Researcher: The target is a glycosyl hydrolase from the Terrabacteria group: MNRLFFLAPLTLCAALLGTAHASCAAPKDMNGVWRANDGGTYYVRQLGNQVWWLGQSSDGGKTWTHVFSGVRSGNTVKGTWADVPRGQVRSSGALTLTLSGVNSVLGFKRASATGGFGGSSWYMPCDDVILNPVP

The starting design is a 66-residue minibinder: MSEEDREELRELQQQAEALREIIADHREGLAAAEAGSPDALDGARTIRSLERDLRRTLEYIEELQQ

Co-folded model of the target and the binder:
């Protein structure tokens, strides 16, 4: 009889199981490894309202490396950043961030900065499980 | 469509708008990077992930509207 009969149930089941992935594991906080539009990689720790990061240029931080310390209040983070040795740049300043996303931290943006901060937009790649493994 | 479905649709539409803005920001950064550099390679990979997320979000919006 008809061999085509066997394939329809499996195809339907697979299609139904694949429909709920609007965004991969977008966290409710800023913890993780973020890519910025300055080409840098940002290793971010949020502990309560406190936010720290280490940021490095894509050459392993040889062009610039800096740290940040700030406080999160709702969708706003305010703090200070400073270049540190490893990189060759030596500036510092204030930095204010606005977090984006609905019910999660999809990304964040620079609302304002002093001292010549280059990055303006941060994103955590969903498919970069090496940098941000699913817990 | 239920009230919960309308809220979910609005959230997904806001997410898609945010992703388009983030993509634009990262495309601008990539355009400023030296071709073939580590910055450009990392930037291109990030944009591919962003575009994939946008595509998935738009597909889910489409399913909710059926």
């Amino acid at each position: 009889m008809n061999r085509l009969f066997f394939l329809a149930p499996l195809t339907l089941c697979a299609a139904l199981l694949g429909t709920a992935h609007a965004s991969c594991a977008a966290p409710k906080d800023m913890n993780g490894v973020w890519r910025a539009n300055d080409g840098g990689t940002y290793y971010v720790r949020q502990l309560g309202n406190q936010v720290w990061w280490l940021g490095q240029s894509s050459d392993g931080g040889k062009t610039w490396t800096h740290v940040f310390s700030g406080v999160r209040s709702g969708n706003t983070v305010k703090g200070t950043w400073a270049d540190v040795p490893r990189g060759q740049v030596r500036s510092s300043g204030a930095l204010t961030l606005t977090l984006s996303g609905v019910n999660s931290v999809l990304g964040f943006k620079r609302a304002s900065a002093t001292g010549g901060f280059g990055g303006s937009s941060w994103y955590m790649p969903c498919d970069d499980v090496i940098l941000n493994p699913v817990p | 469509m239920s009230e919960e479905d309308r809220e979910e649709l609005r959230e997904l539409q806001q997410q898609a708008e945010a992703l388009r803005e983030i993509i634009a920001d990262h495309r601008e950064g990539l355009a400023a990077a030296e071709a073939g550099s580590p910055d450009a390679l990392d930037g291109a990979r990030t944009i591919r992930s962003l575009e994939r997320d946008l595509r998935r979000t738009l597909e889910y919006i489409e399913e909710l509207q059926q």

How does it sit?

Modeller: Two helices meet the target. On the first, Leu19 and Ile22 lie against target Leu106 and Tyr123, Glu21 and Asp25 form salt bridges with target Lys109, and His26 nestles beside target Ser121. The second runs from target Ser58 past Arg35 to Tyr123 and Asp127. All structures and outcomes here are computed, not measured.

Researcher: In the first round, how would binding shift if the binder took on Asp39Ala and Leu50Val?

Modeller: It would probably strengthen, so both carry forward. On the second helix, Ala39 keeps the backbone hydrogen bond to target Ser58, giving up aspartate's other bond there and its contact with target Gly39. Val50, like leucine, meets target Tyr123. Binder Arg45 no longer sits near target Arg35, perhaps easing repulsion, but this round cannot separate the substitutions.

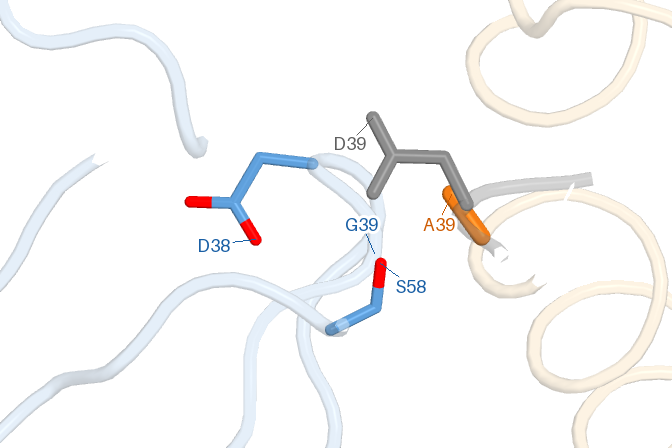
Asp39Ala beside target Gly39 and Ser58, with the old side chain gray, the new one orange and target residues blue. In every panel, a dashed line is a polar contact in that particular model; the text follows the consensus of the predictions, so the two can differ.

Researcher: Predict the consequence of Ile22Lys for target engagement.

Modeller: Probably far weaker engagement. Isoleucine rests against target Tyr123, whereas the lysine variant cannot be placed reliably. Burying a charge in that hydrophobic patch is presumably costly.

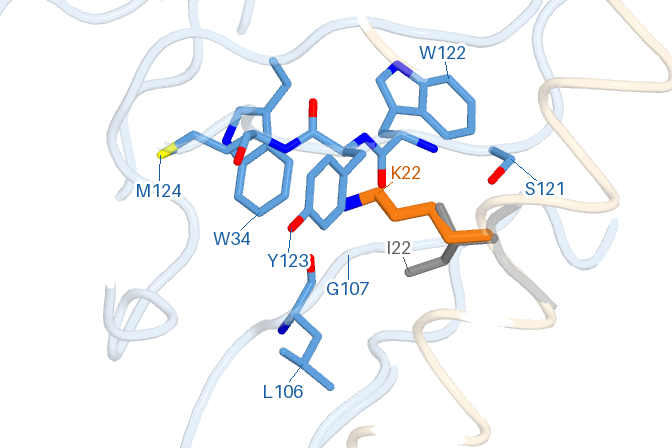
Ile22Lys, overlaid on the earlier pose, near target Leu106 and Tyr123.

Researcher: Does Asp25Asn favour binding or disfavour it?

Modeller: It strongly disfavours predicted binding. Asparagine keeps the backbone hydrogen bond to target Asn37 and still touches Ser121, but the salt bridge to target Lys109 disappears and the binder shifts. The side chains are similar in size, which points to the charge.

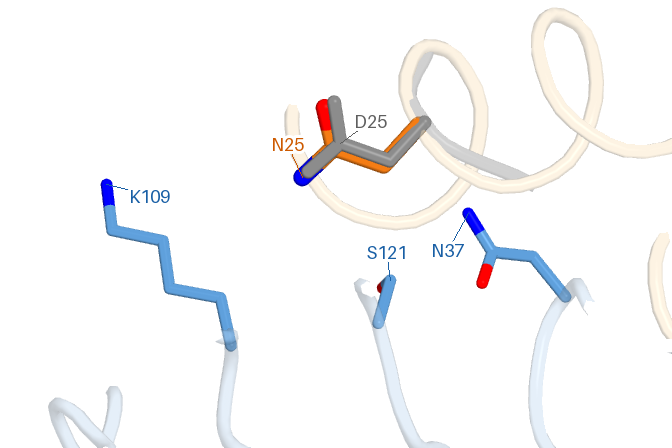
Asp25Asn among target Asn37, Lys109 and Ser121.

Researcher: Can Asp42Pro with Asp53Gly be regarded as beneficial?

Modeller: No, the pair is predicted to be very detrimental. Position 42 trades its salt bridge with target Arg35 for contact with Ser58, and position 53 loses its hydrogen bond to target Tyr123. Proline and glycine may also destabilise the second helix, so either could be responsible.

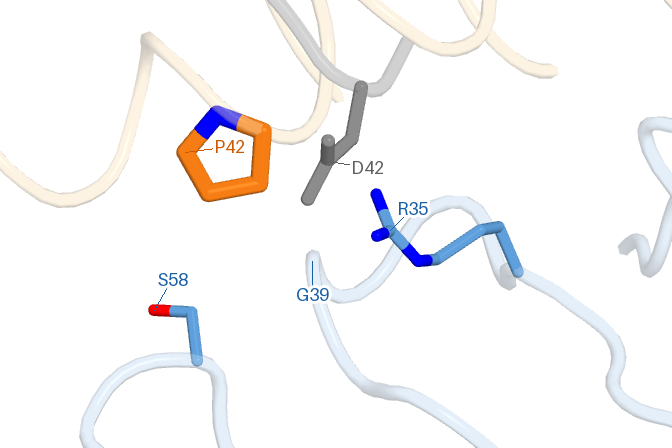
Asp42Pro near target Arg35, Gly39 and Ser58.

Researcher: If Arg52Lys were the only difference from the running best, would binding remain the same?

Modeller: Yes, roughly, in the prediction. Arginine on the second helix forms a salt bridge with target Asp127, which lysine only grazes. That bridge seems dispensable, though Arg52 stays.

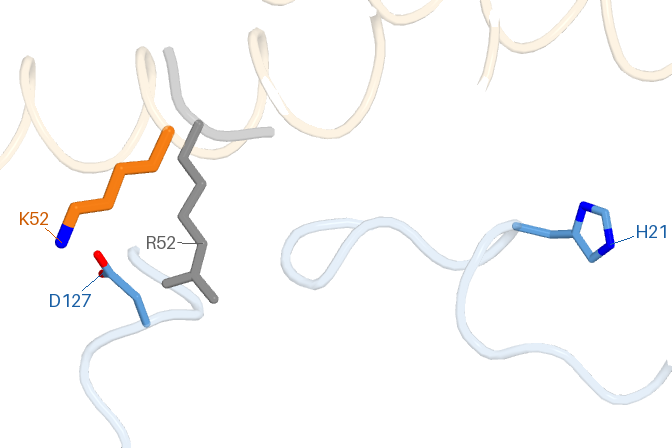
Arg52Lys with target His21 and Asp127.

Researcher: Is binding impaired by Val50Tyr?

Modeller: Yes, predicted binding is severely impaired. Valine fits against target Tyr123, but with tyrosine no dependable pose emerges. The ring is probably too large for the space.

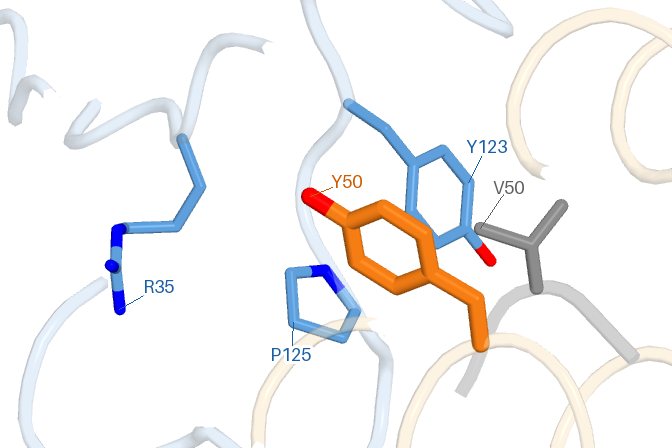
Val50Tyr near target Arg35, Tyr123 and Pro125.

Researcher: How would binding shift with Asp25Ile and Arg56Trp?

Modeller: It would likely weaken greatly. Ile25 touches target Asn37 and Ser121 but loses the backbone hydrogen bond and the Lys109 bridge. On the second helix, Trp56 gives up arginine's contact with target His21, and the binder moves. Given Asp25Asn, the lost negative charge could be enough to explain this.

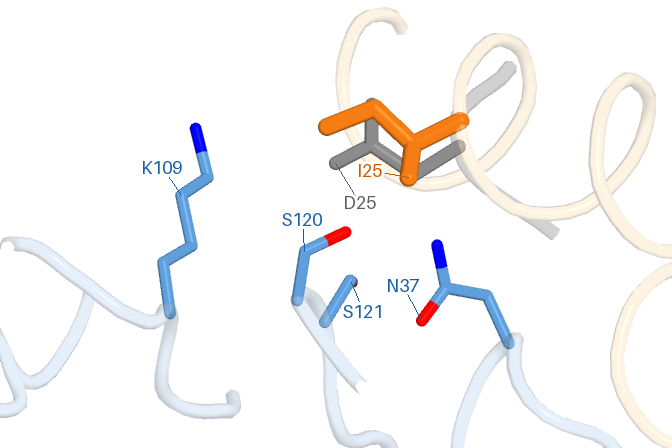
Asp25Ile beside target Asn37, Lys109 and Ser121.

Researcher: What would Gln15Leu and Glu21Tyr do to engagement?

Modeller: Probably weaken it sharply. On the first helix, Gln15 lies against target Leu106 and Glu21 pairs with target Lys109. Tyrosine cannot supply that charge, but the variant's placement is too uncertain to explain the result, and neither substitution is isolated.

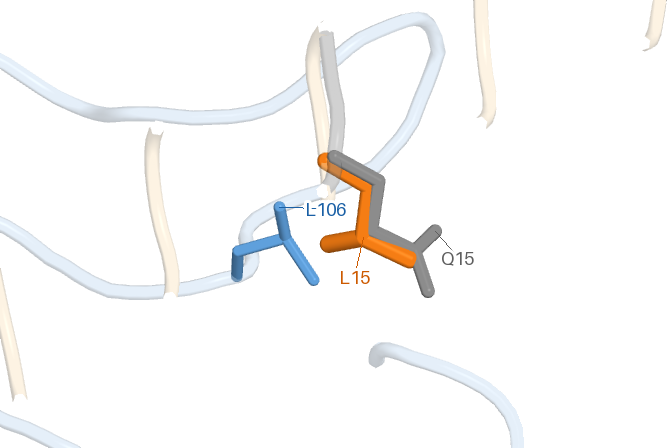
Gln15Leu, overlaid on the earlier pose, beside target Leu106.

Researcher: Does Ala18Ile favour binding or disfavour it?

Modeller: It favours modelled binding and joins the running best. Alanine on the first helix scarcely reaches target Leu106, while isoleucine covers Ser100, Gly101 and Leu106. The larger hydrophobic side chain appears to fill unused space, although binder Gln15 loses its contact there.

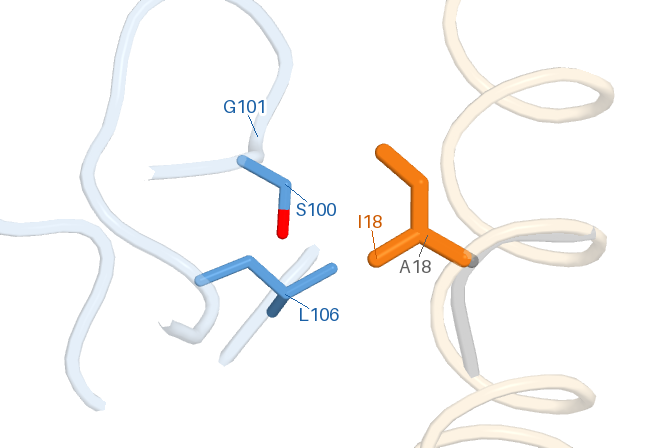
Ala18Ile, with the old binder overlaid on the new pose, by target Ser100, Gly101 and Leu106.

Researcher: Can Glu11Phe with Gln66Tyr be considered beneficial?

Modeller: No, it is expected to be highly detrimental. Position 11 on the first helix touches target Val102 either way, and terminal position 66 has no lasting contact before or after. The pose changes and binder Tyr60 leaves target His21, but the contacts don't explain so large a drop.

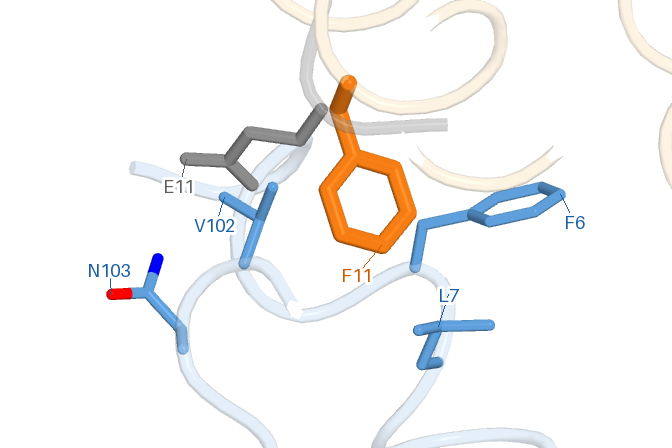
Glu11Phe near target Phe6, Leu7, Val102 and Asn103.

Researcher: With Arg56Ser alone, would binding remain the same?

Modeller: Yes, it would probably stay about level. In the running best, Arg56 only brushes target Asp127, and serine finds no steady partner, so there seems little to lose. Arg56 remains.

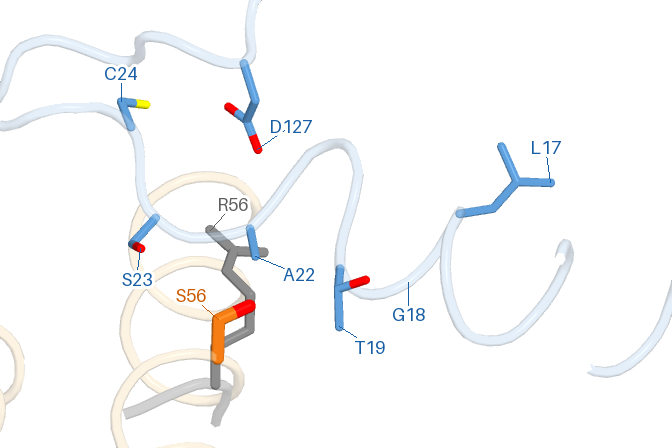
Arg56Ser with target Ala22, Ser23 and Asp127.

Researcher: Is binding impaired by Ile22Ala together with Asp25Asn?

Modeller: Yes, heavily, according to the prediction. Ala22 no longer reaches target Tyr123, and Asn25 loses the bridge to target Lys109 and the hydrogen bond to Ser121. Since Asp25Asn is very damaging alone, alanine's share is unknown.

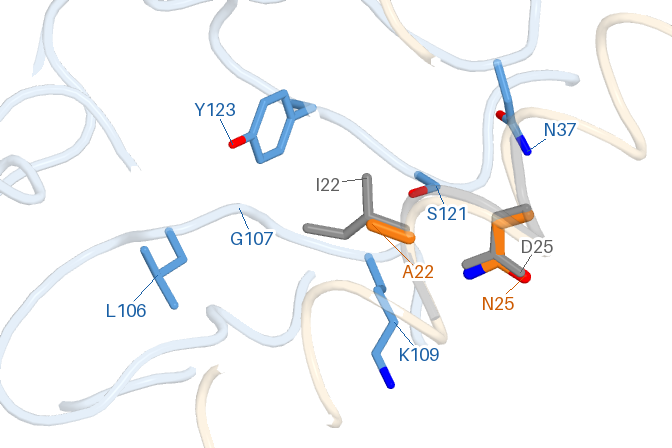
Asp25Asn and Ile22Ala near target Lys109, Ser121 and Tyr123.

Researcher: How would binding shift with the reversal Val50Leu?

Modeller: It would probably not shift much, so Val50 stays. Both aliphatic side chains sit against target Tyr123, though with leucine binder Ile22 loses that contact. This suggests Asp39Ala drives the first round's gain, with the caveat that the binder now also carries Ile18.

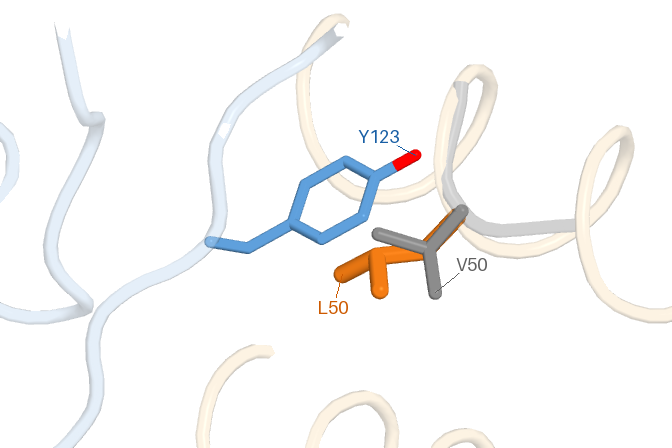
Val50Leu beside target Tyr123.

Researcher: Predict the consequence of Ile18Ser.

Modeller: Probably weaker engagement. Small, polar serine loses isoleucine's contacts with target Ser100 and Gly101 and hardly meets Leu106. Like the comparison with alanine, this suggests the site rewards hydrophobic bulk.

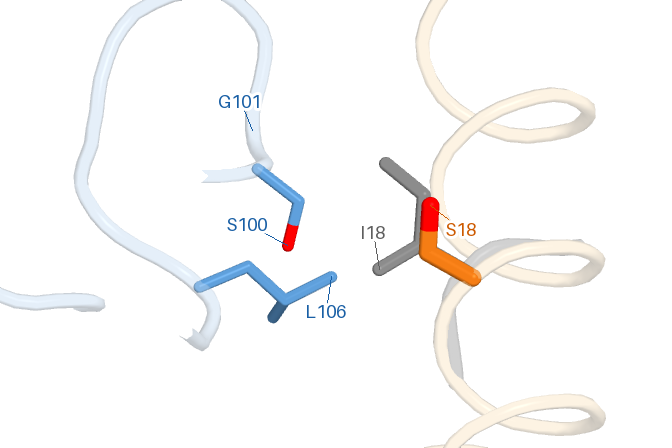
Ile18Ser by target Ser100, Gly101 and Leu106.

Researcher: Do Asp53Asn and Tyr60Gln favour binding or disfavour it?

Modeller: They favour predicted binding, and both carry forward. Asn53 keeps the hydrogen bond to target Tyr123 but releases Ser23. Further along the second helix, Gln60 drops tyrosine's contact with target His21, while binder Gln15 regains target Leu106. A neutral amide may be easier to bury than aspartate, but neither substitution can be credited separately.

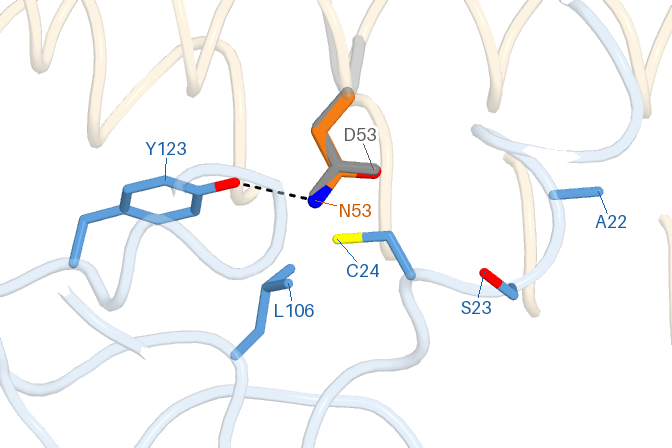
Asp53Asn near target Ser23, Leu106 and Tyr123.

Researcher: Can Arg45Ala be regarded as beneficial?

Modeller: No, it is predicted to be inconsequential, and Arg45 stays. Alanine removes the second helix's salt bridge to target Asp128 and makes no stable contact. That pairing may contribute little because water competes for both charges.

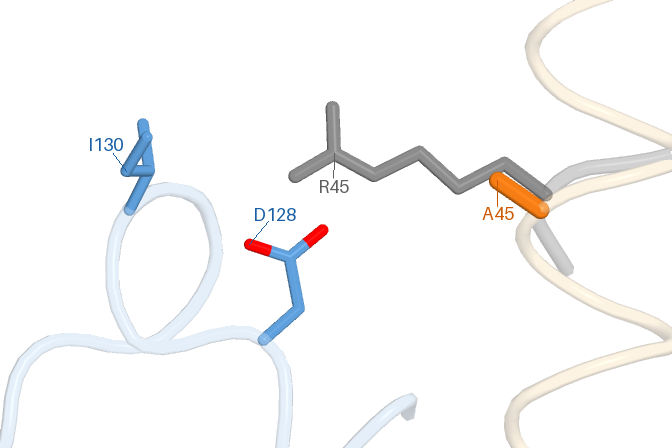
Arg45Ala with target Asp128 and Ile130.

Researcher: Which design is best overall?

Modeller: The one carrying Ala18Ile, Asp39Ala, Leu50Val, Asp53Asn and Tyr60Gln. It ranks far above the start, with a confidently predicted interface: MSEEDREELRELQQQAEILREIIADHREGLAAAEAGSPAALDGARTIRSVERNLRRTLEQIEELQQ

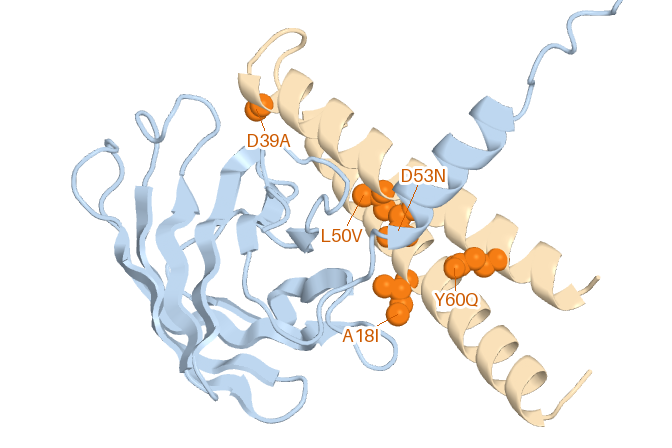
The final complex, with the target pale blue, the binder pale orange and side chains that differ from the start as orange spheres.

Researcher: What does this target want from a binder?

Modeller: On the first helix, the predictions favour a negative charge at 25 facing target Lys109, a substantial hydrophobic residue at 18 against target Ser100, Gly101 and Leu106, and isoleucine over lysine at 22, beside target Tyr123. On the second, they favour valine or leucine at 50 and probably alanine at 39. Keeping binder Glu21 and Asp42 paired with target Lys109 and Arg35, and using Asn53 to hydrogen-bond to target Tyr123, has support only from combined substitutions.

The binder's arginines at 45, 52 and 56 each tolerate a replacement, so not every salt bridge appears to matter. The predictions argue against neutralising 25, shrinking 18, putting a positive charge at 22 or a bulky ring at 50, and, less certainly, placing proline or glycine within the second helix.